Side-chain changes in a minibinder against subtilisin-chymotrypsin inhibitor-2A

The starting design is an 87-residue minibinder that sits against a loop of subtilisin-chymotrypsin inhibitor-2A, a protease inhibitor from Triticinae, using its first two helices and a long loop of its own.

Target sequence: MESGGATAGVGAEKNSWPEVVGLSSEEAKKKIIEHKPDASVHVVPADSFVTMDYNTGRVRVFVDSNDKVTKAPRIG

Starting binder sequence: QSREEKIELLRLNRRFLRRQVALGKITREQALALWRAALRAFRDGAKMQSPSLGGNYDYDPAEVADYDDDPAFDAYLRAELERVIAQ

Structure prediction before any mutation:
């Protein structure tokens, strides 16, 4: 899975998914879970204000009205 | 993340939310719900992060400047934070 040794590089873990921008929420969730099986994936509207608590198990996926990912999801 | 860093992030969030209300992007009621969620998370020991609209954590610095937009609403938000800090 990991880009060569970067994410497999001990101590350097994937914390964002720029490659899912433009995908559907379902496709994005699938790719996120492939890298982070314990992720709690939260799909939210692209214009949402979200809470400021930082959660290492959460990945928010912001989607437009066509269910397309608008920003690179990240842990938080 | 120190308690002082968390409090500074909450102050940033207060200014951000107040400004979004002033710009008409959210209502006072929506801002209060987000604010109280942030205060609950702080009380529960959560790490805090910068405010975000739609996953954009690189907000415009003008959105967090200390405008005098709505001093009564701001005073209310500040009072809630002070009560949580004082616990």

The binder's Phe16, Gln20, Ile26, Leu34 and Leu53 gather around the target's Phe49, while its Asn13, Ala38, Met48 and Gln49 lie against the target's Met52. Binder residues 47, 49 and 54 make backbone hydrogen bonds to the target's Tyr54, Met52 and Ser48, respectively. The binder's Gln49 and Tyr57 also reach the target's Arg74.

All structures and binding effects described here are computed, and none has been checked by experiment. Each variant alters the incumbent, the best binder up to that point, and is compared with it.

G55V, in the binder's long loop, leaves predicted affinity about the same. The glycine only grazes the target's Phe62, and the valine is similarly marginal beside the target's Lys71 and Arg74. The binder's Tyr57 picks up contact with Lys71, to no evident advantage. A small branched side chain appears to fit here, but the starting design remains the incumbent.

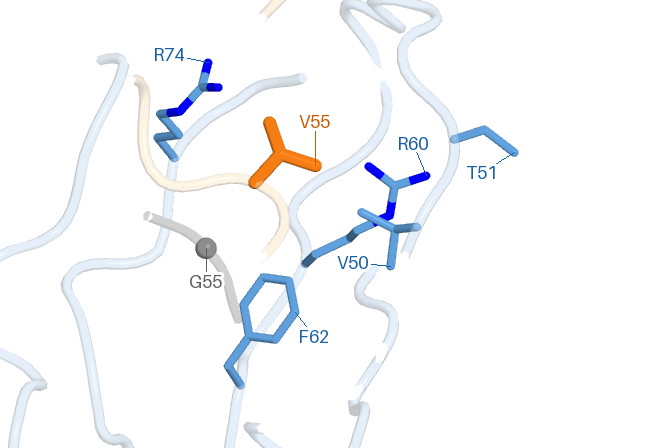
G55V near the target's Val50, Arg60, Phe62 and Arg74, with the old side chain in gray, the new one in orange and target residues in blue. Only one of the repeated predictions is pictured each time, with dashes for its possible hydrogen bonds; the text follows the consensus of the predictions, so the two can differ.

M48H is predicted to bind worse. The binder's methionine lies against the target's Met52, a pairing of flexible nonpolar chains, whereas the histidine variant cannot be placed on the target with confidence. A rigid, polar ring may be a poor partner for Met52. Methionine stays.

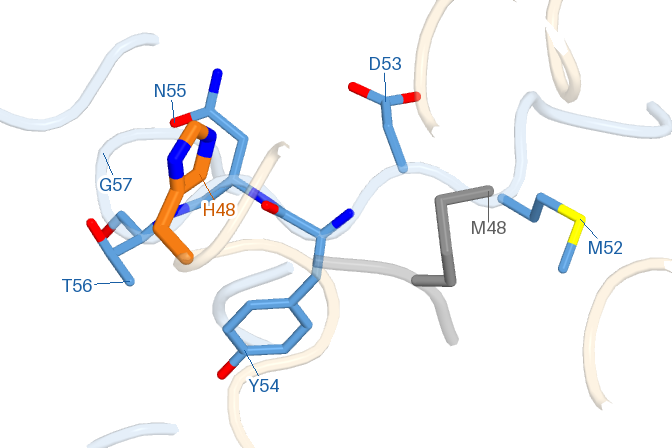
M48H laid onto the incumbent's pose, near the target's Met52, Asp53 and Tyr54.

With A38K, in the second helix, predicted affinity is lower. The alanine's methyl group touches the target's Met52, and the lysine variant has no reliable bound model. A long, charged side chain probably finds neither room nor a polar partner there, and the change is dropped.

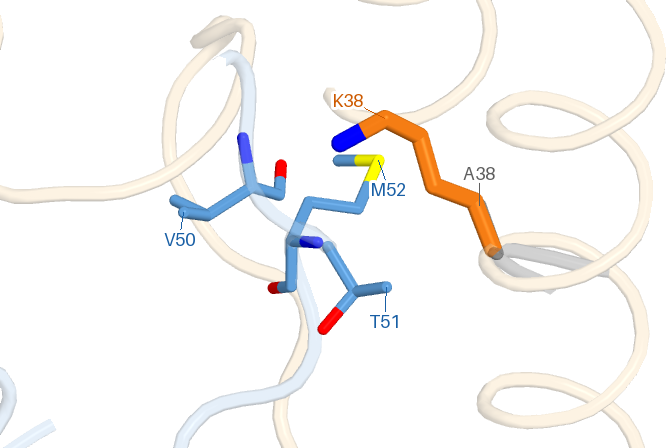
A38K laid onto the incumbent's pose, beside the target's Val50, Thr51 and Met52.

L10S, in the first helix, gives a poorer predicted binder. The leucine only brushes the target's Met52, yet with serine the binding arrangement becomes uncertain. So faint a contact hardly explains the result. Leucine favors helices more than serine does and may support the binder's own fold. It is retained.

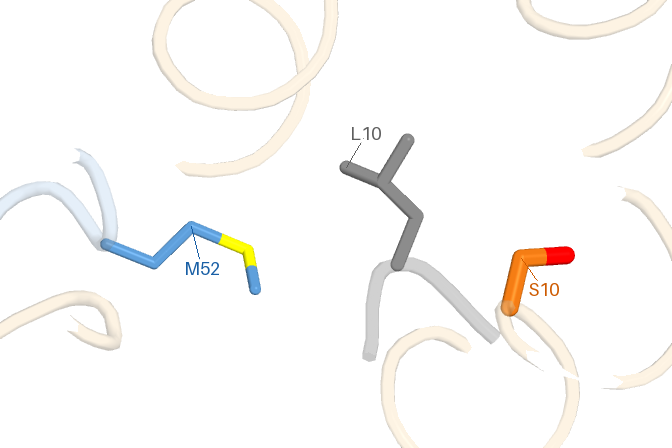
L10S laid onto the incumbent's pose, with the target's Met52.

S52R makes no appreciable difference to predicted binding. The binder's loop serine skims the target's Ser48, Phe49 and Val50. Arginine rests more fully on Val50, but brings its positive charge close to the target's Arg60, and the binder's Gln49 loses its hydrogen bond to the target's Arg74. These effects may cancel, and the incumbent is unchanged.

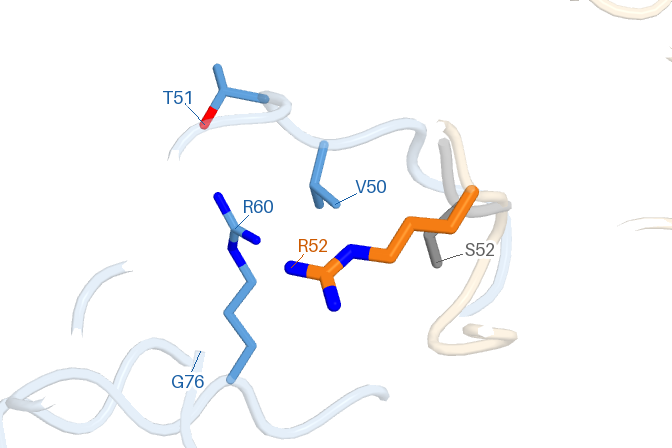
S52R among the target's Val50, Thr51, Arg60 and Gly76.

L34K is predicted to weaken binding. From the second helix, the binder's leucine covers the target's Phe49 and Val50, while the lysine variant yields no trustworthy complex. Burying a charge against these nonpolar side chains would be costly, which is the likely cause. Leucine stays.

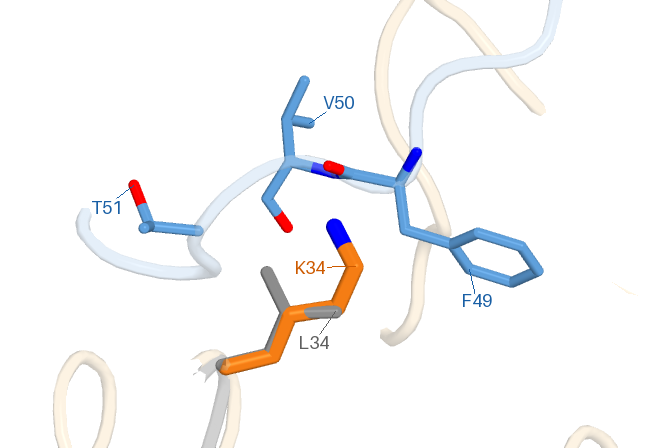
L34K laid onto the incumbent's pose, next to the target's Phe49, Val50 and Thr51.

K47A, in the long loop, brings a predicted gain. The lysine both leans on the target's Tyr54 and forms a backbone hydrogen bond with it. Alanine keeps only the hydrogen bond, and the binder's Ala38 also slips away from the target's Met52. Lost contacts do not account for an improvement, though they suggest that the backbone is what matters at position 47. This variant becomes the incumbent.

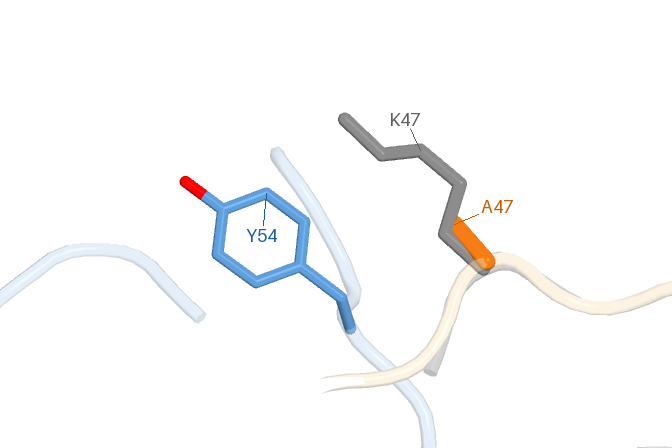
K47A beside the target's Tyr54.

For F16E, in the first helix, the result is a predicted loss. The binder's phenylalanine meets the target's Phe49, ring against ring, and with glutamate no dependable pose emerges. A carboxylate offers little to a nonpolar ring and is expensive to remove from water, so the loss plausibly reflects that mismatch. The change is set aside.

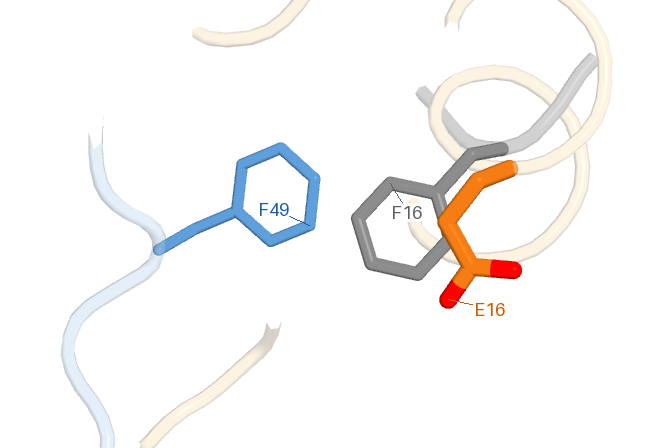
F16E with the target's Phe49.

F16Y is predicted to bind worse. Tyrosine preserves the kind of ring that contacts the target's Phe49, but the variant's placement is again uncertain. The added hydroxyl may crowd its neighbors or lack a hydrogen-bond partner. Together with the glutamate result, this suggests that binder position 16 prefers a wholly nonpolar side chain, and phenylalanine remains.

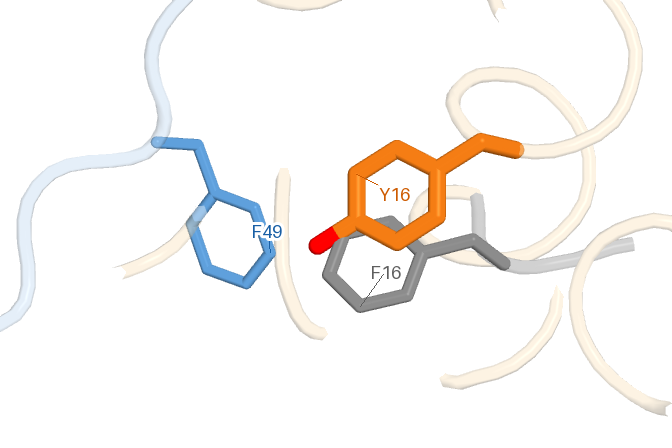
F16Y with the target's Phe49.

D60S is predicted to strengthen binding. Neither aspartate nor serine at this loop position makes lasting contact with the target. Elsewhere, the binder's Ala38 returns to the target's Met52, and its Ser52 gains a backbone hydrogen bond with the target's Val50. The effect seems indirect, perhaps arising from how the loop settles. Ser60 joins Ala47 in the incumbent.

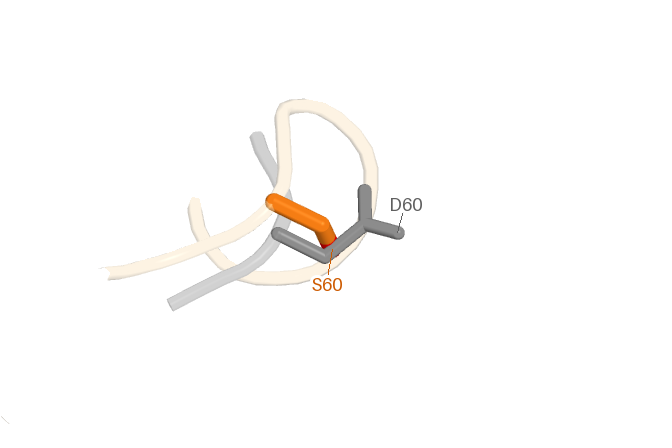
D60S, with no target residue close enough to be drawn.

Q20T, in the first helix, lowers predicted affinity. Both glutamine and threonine lie against the target's Phe49, so the contacts leave the difference unexplained. Threonine branches close to the backbone and has no amide, and it may suit the helix or the neighboring ring less well. It is not adopted.

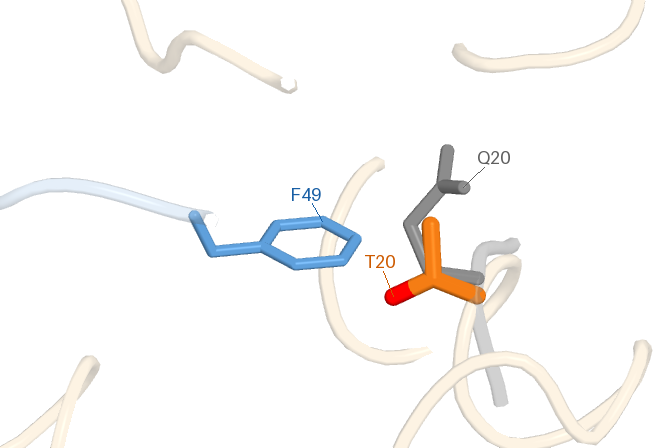
Q20T against the target's Phe49.

L34K, now made in the incumbent carrying Ala47 and Ser60, is a far poorer predicted binder. Here the leucine contacts the target's Phe49, and substituting lysine again leaves the complex without a credible model. A loss in both backgrounds supports the view that this part of the second helix needs to be hydrophobic. Leu34 is kept.

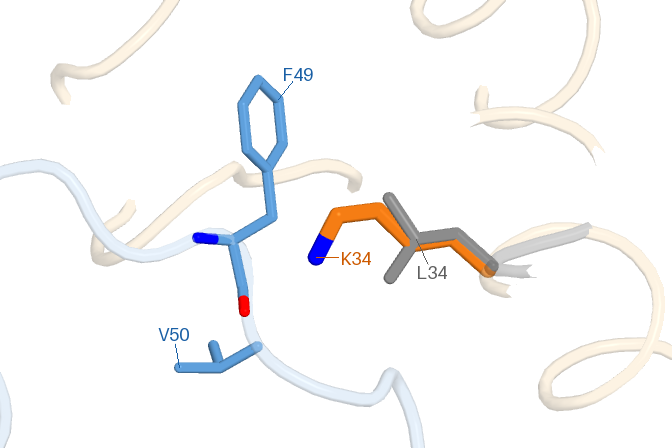
L34K laid onto the incumbent's pose, near the target's Phe49 and Val50.

S52A and N56D, made together in the long loop, give a predicted loss. The binder's Ser52 has a backbone hydrogen bond to the target's Val50, which alanine merely grazes. At binder position 56, asparagine's faint contact with the target's Lys71 becomes a salt bridge from aspartate. An exposed ion pair may not repay a loosened backbone pairing, but the effects of the two changes cannot be separated. Neither is carried forward.

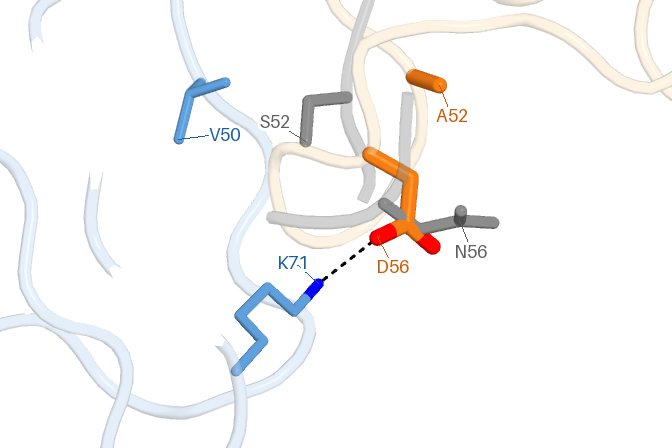
S52A and N56D with the target's Val50 and Lys71.

M48L yields a better predicted binder. Leucine keeps methionine's contact with the target's Met52, and the neighboring binder residue, Gln49, now also lies against the target's Gly76. Unlike the histidine tried earlier, leucine is nonpolar and aliphatic. Being less flexible than methionine, it may also steady this stretch of loop. Leu48 enters the incumbent.

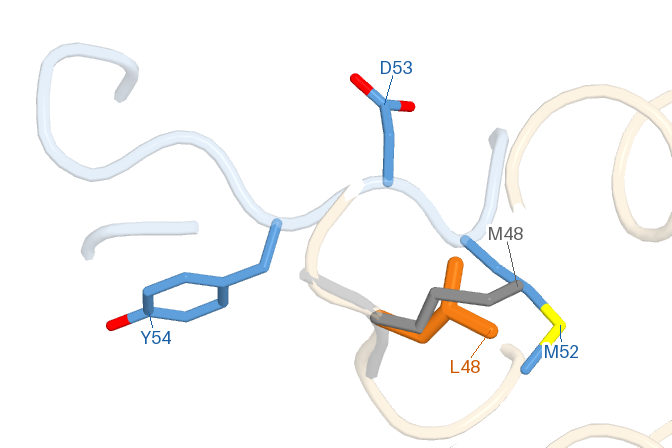
M48L near the target's Met52, Asp53 and Tyr54.

Under I26V, in the turn between the first two helices, predicted affinity is essentially unchanged. Isoleucine and valine both touch the target's Phe49, so the extra carbon of isoleucine appears dispensable. The incumbent keeps Ile26.

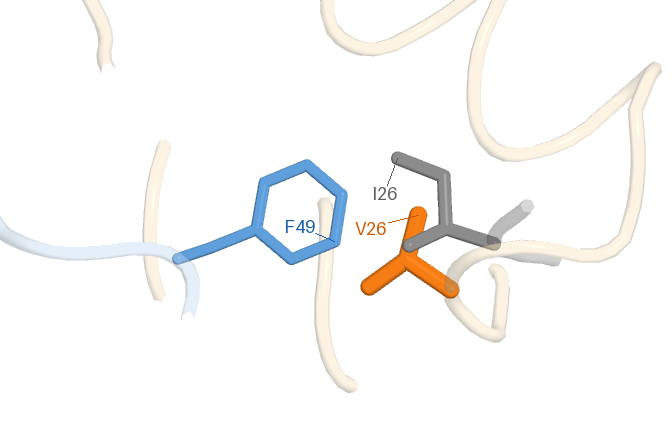
I26V against the target's Phe49.

With Q20N and I26V together, predicted affinity is higher. Both shortened side chains still contact the target's Phe49, and the binder's Leu34 regains the target's Val50. Trimming around the ring may let the helices seat more closely, with asparagine retaining the amide that threonine lacks. Since I26V alone is neutral, Asn20 appears to contribute, but whether it needs Val26 is untested. Both changes pass into the incumbent.

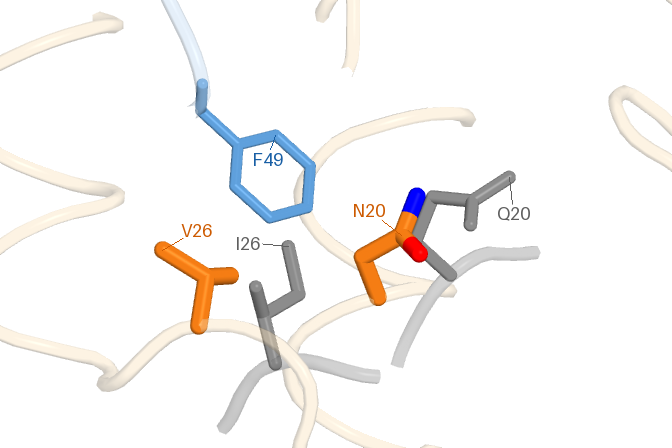
Q20N and I26V around the target's Phe49.

G55H is predicted to bind far worse. The binder's glycine lightly touches the target's Phe62 and Lys71, and histidine keeps only a slight contact with Lys71. More tellingly, the backbone hydrogen bonds from the binder's Ser52 and Gly54 to the target's Val50 and Ser48 disappear. Valine was tolerated in the starting design, so glycine may not be essential, but the larger ring seems to pull the loop out of alignment. Gly55 stays.

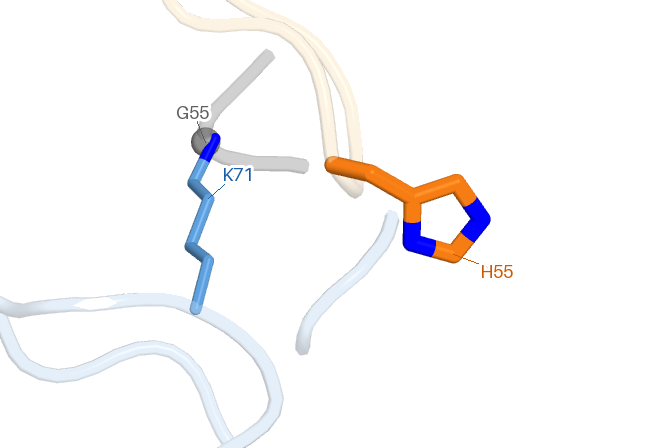
G55H near the target's Lys71, with the incumbent laid onto the variant's pose.

K25E, in the turn after the first helix, is predicted to weaken binding. Lysine and glutamate both rest against the target's Phe49, but the binder's Leu34 loses the target's Val50. Lysine's longer hydrocarbon stem and positive charge may suit an aromatic neighbor better than a carboxylate does. The incumbent keeps lysine.

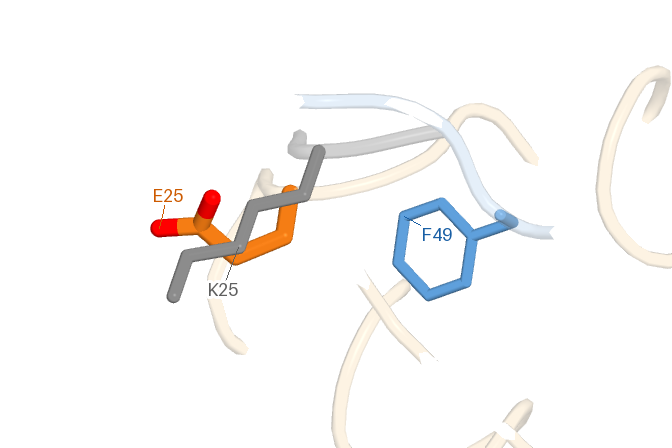
K25E beside the target's Phe49.

L48Y produces a large predicted loss. The binder's leucine sits against the target's Met52, whereas the tyrosine variant cannot be positioned reliably. With histidine also unfavorable and methionine workable, this site appears to suit aliphatic chains better than rigid rings bearing polar atoms. The change is discarded.

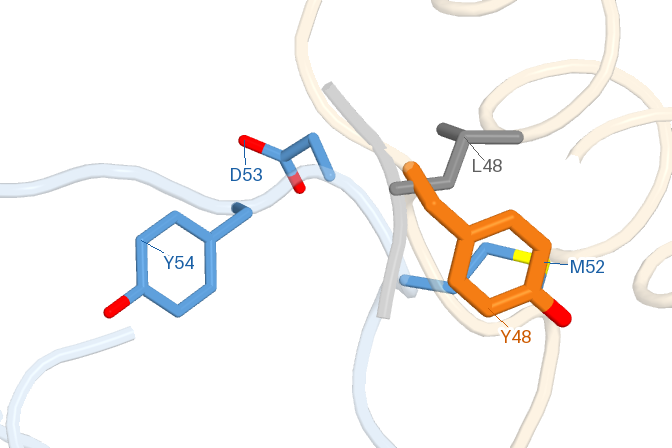
L48Y laid onto the incumbent's pose, near the target's Met52, Asp53 and Tyr54.

The best design overall carries Q20N, I26V, K47A, M48L and D60S. It is predicted to bind far better than the starting design, and its interface is modeled with confidence.

Final binder sequence: QSREEKIELLRLNRRFLRRNVALGKVTREQALALWRAALRAFRDGAALQSPSLGGNYDYSPAEVADYDDDPAFDAYLRAELERVIAQ

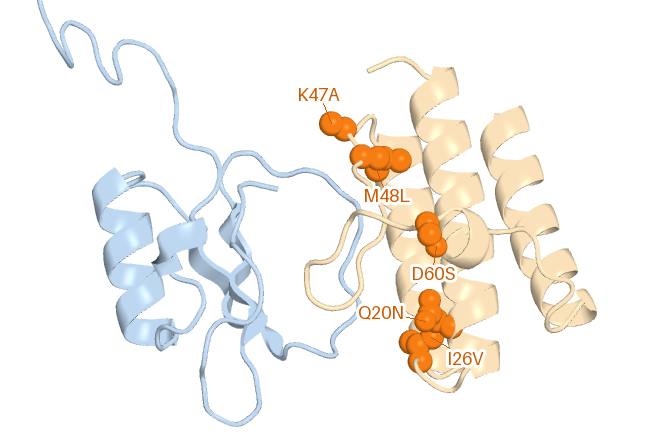
The final complex, with the target in pale blue, the binder in pale orange and the side chains that differ from the start as orange spheres.

The predictions favor a binder that closely surrounds the target's Phe49 and Met52. Around Phe49, they favor phenylalanine at binder position 16, leucine at 34, lysine over glutamate at 25, and the compact pair Asn20 and Val26, with Leu53 completing the cover. Leu34 also reaches the target's Val50 and Thr51. Around Met52, the preference is for aliphatic side chains: leucine at binder position 48 and a small alanine at 38, with Leu10 retained nearby.

The favored models also pair backbone with backbone, joining binder residues 47, 49, 52 and 54 to the target's Tyr54, Met52, Val50 and Ser48, respectively. Alanine suffices at binder position 47, a small residue suits 55, and serine is preferred to aspartate at 60, away from the interface. The binder's Gln49 adds hydrogen bonds to the target's Asp53, Arg74 and Gly76, and its Tyr57 lies against Arg74, although neither binder residue was varied.

The predictions argue against charged side chains at binder positions 16, 34 and 38, tyrosine at 16, threonine at 20, polar rings at 48, and a bulky ring at 55. They give no support to gaining a peripheral salt bridge at the expense of the backbone pairing along the target's loop.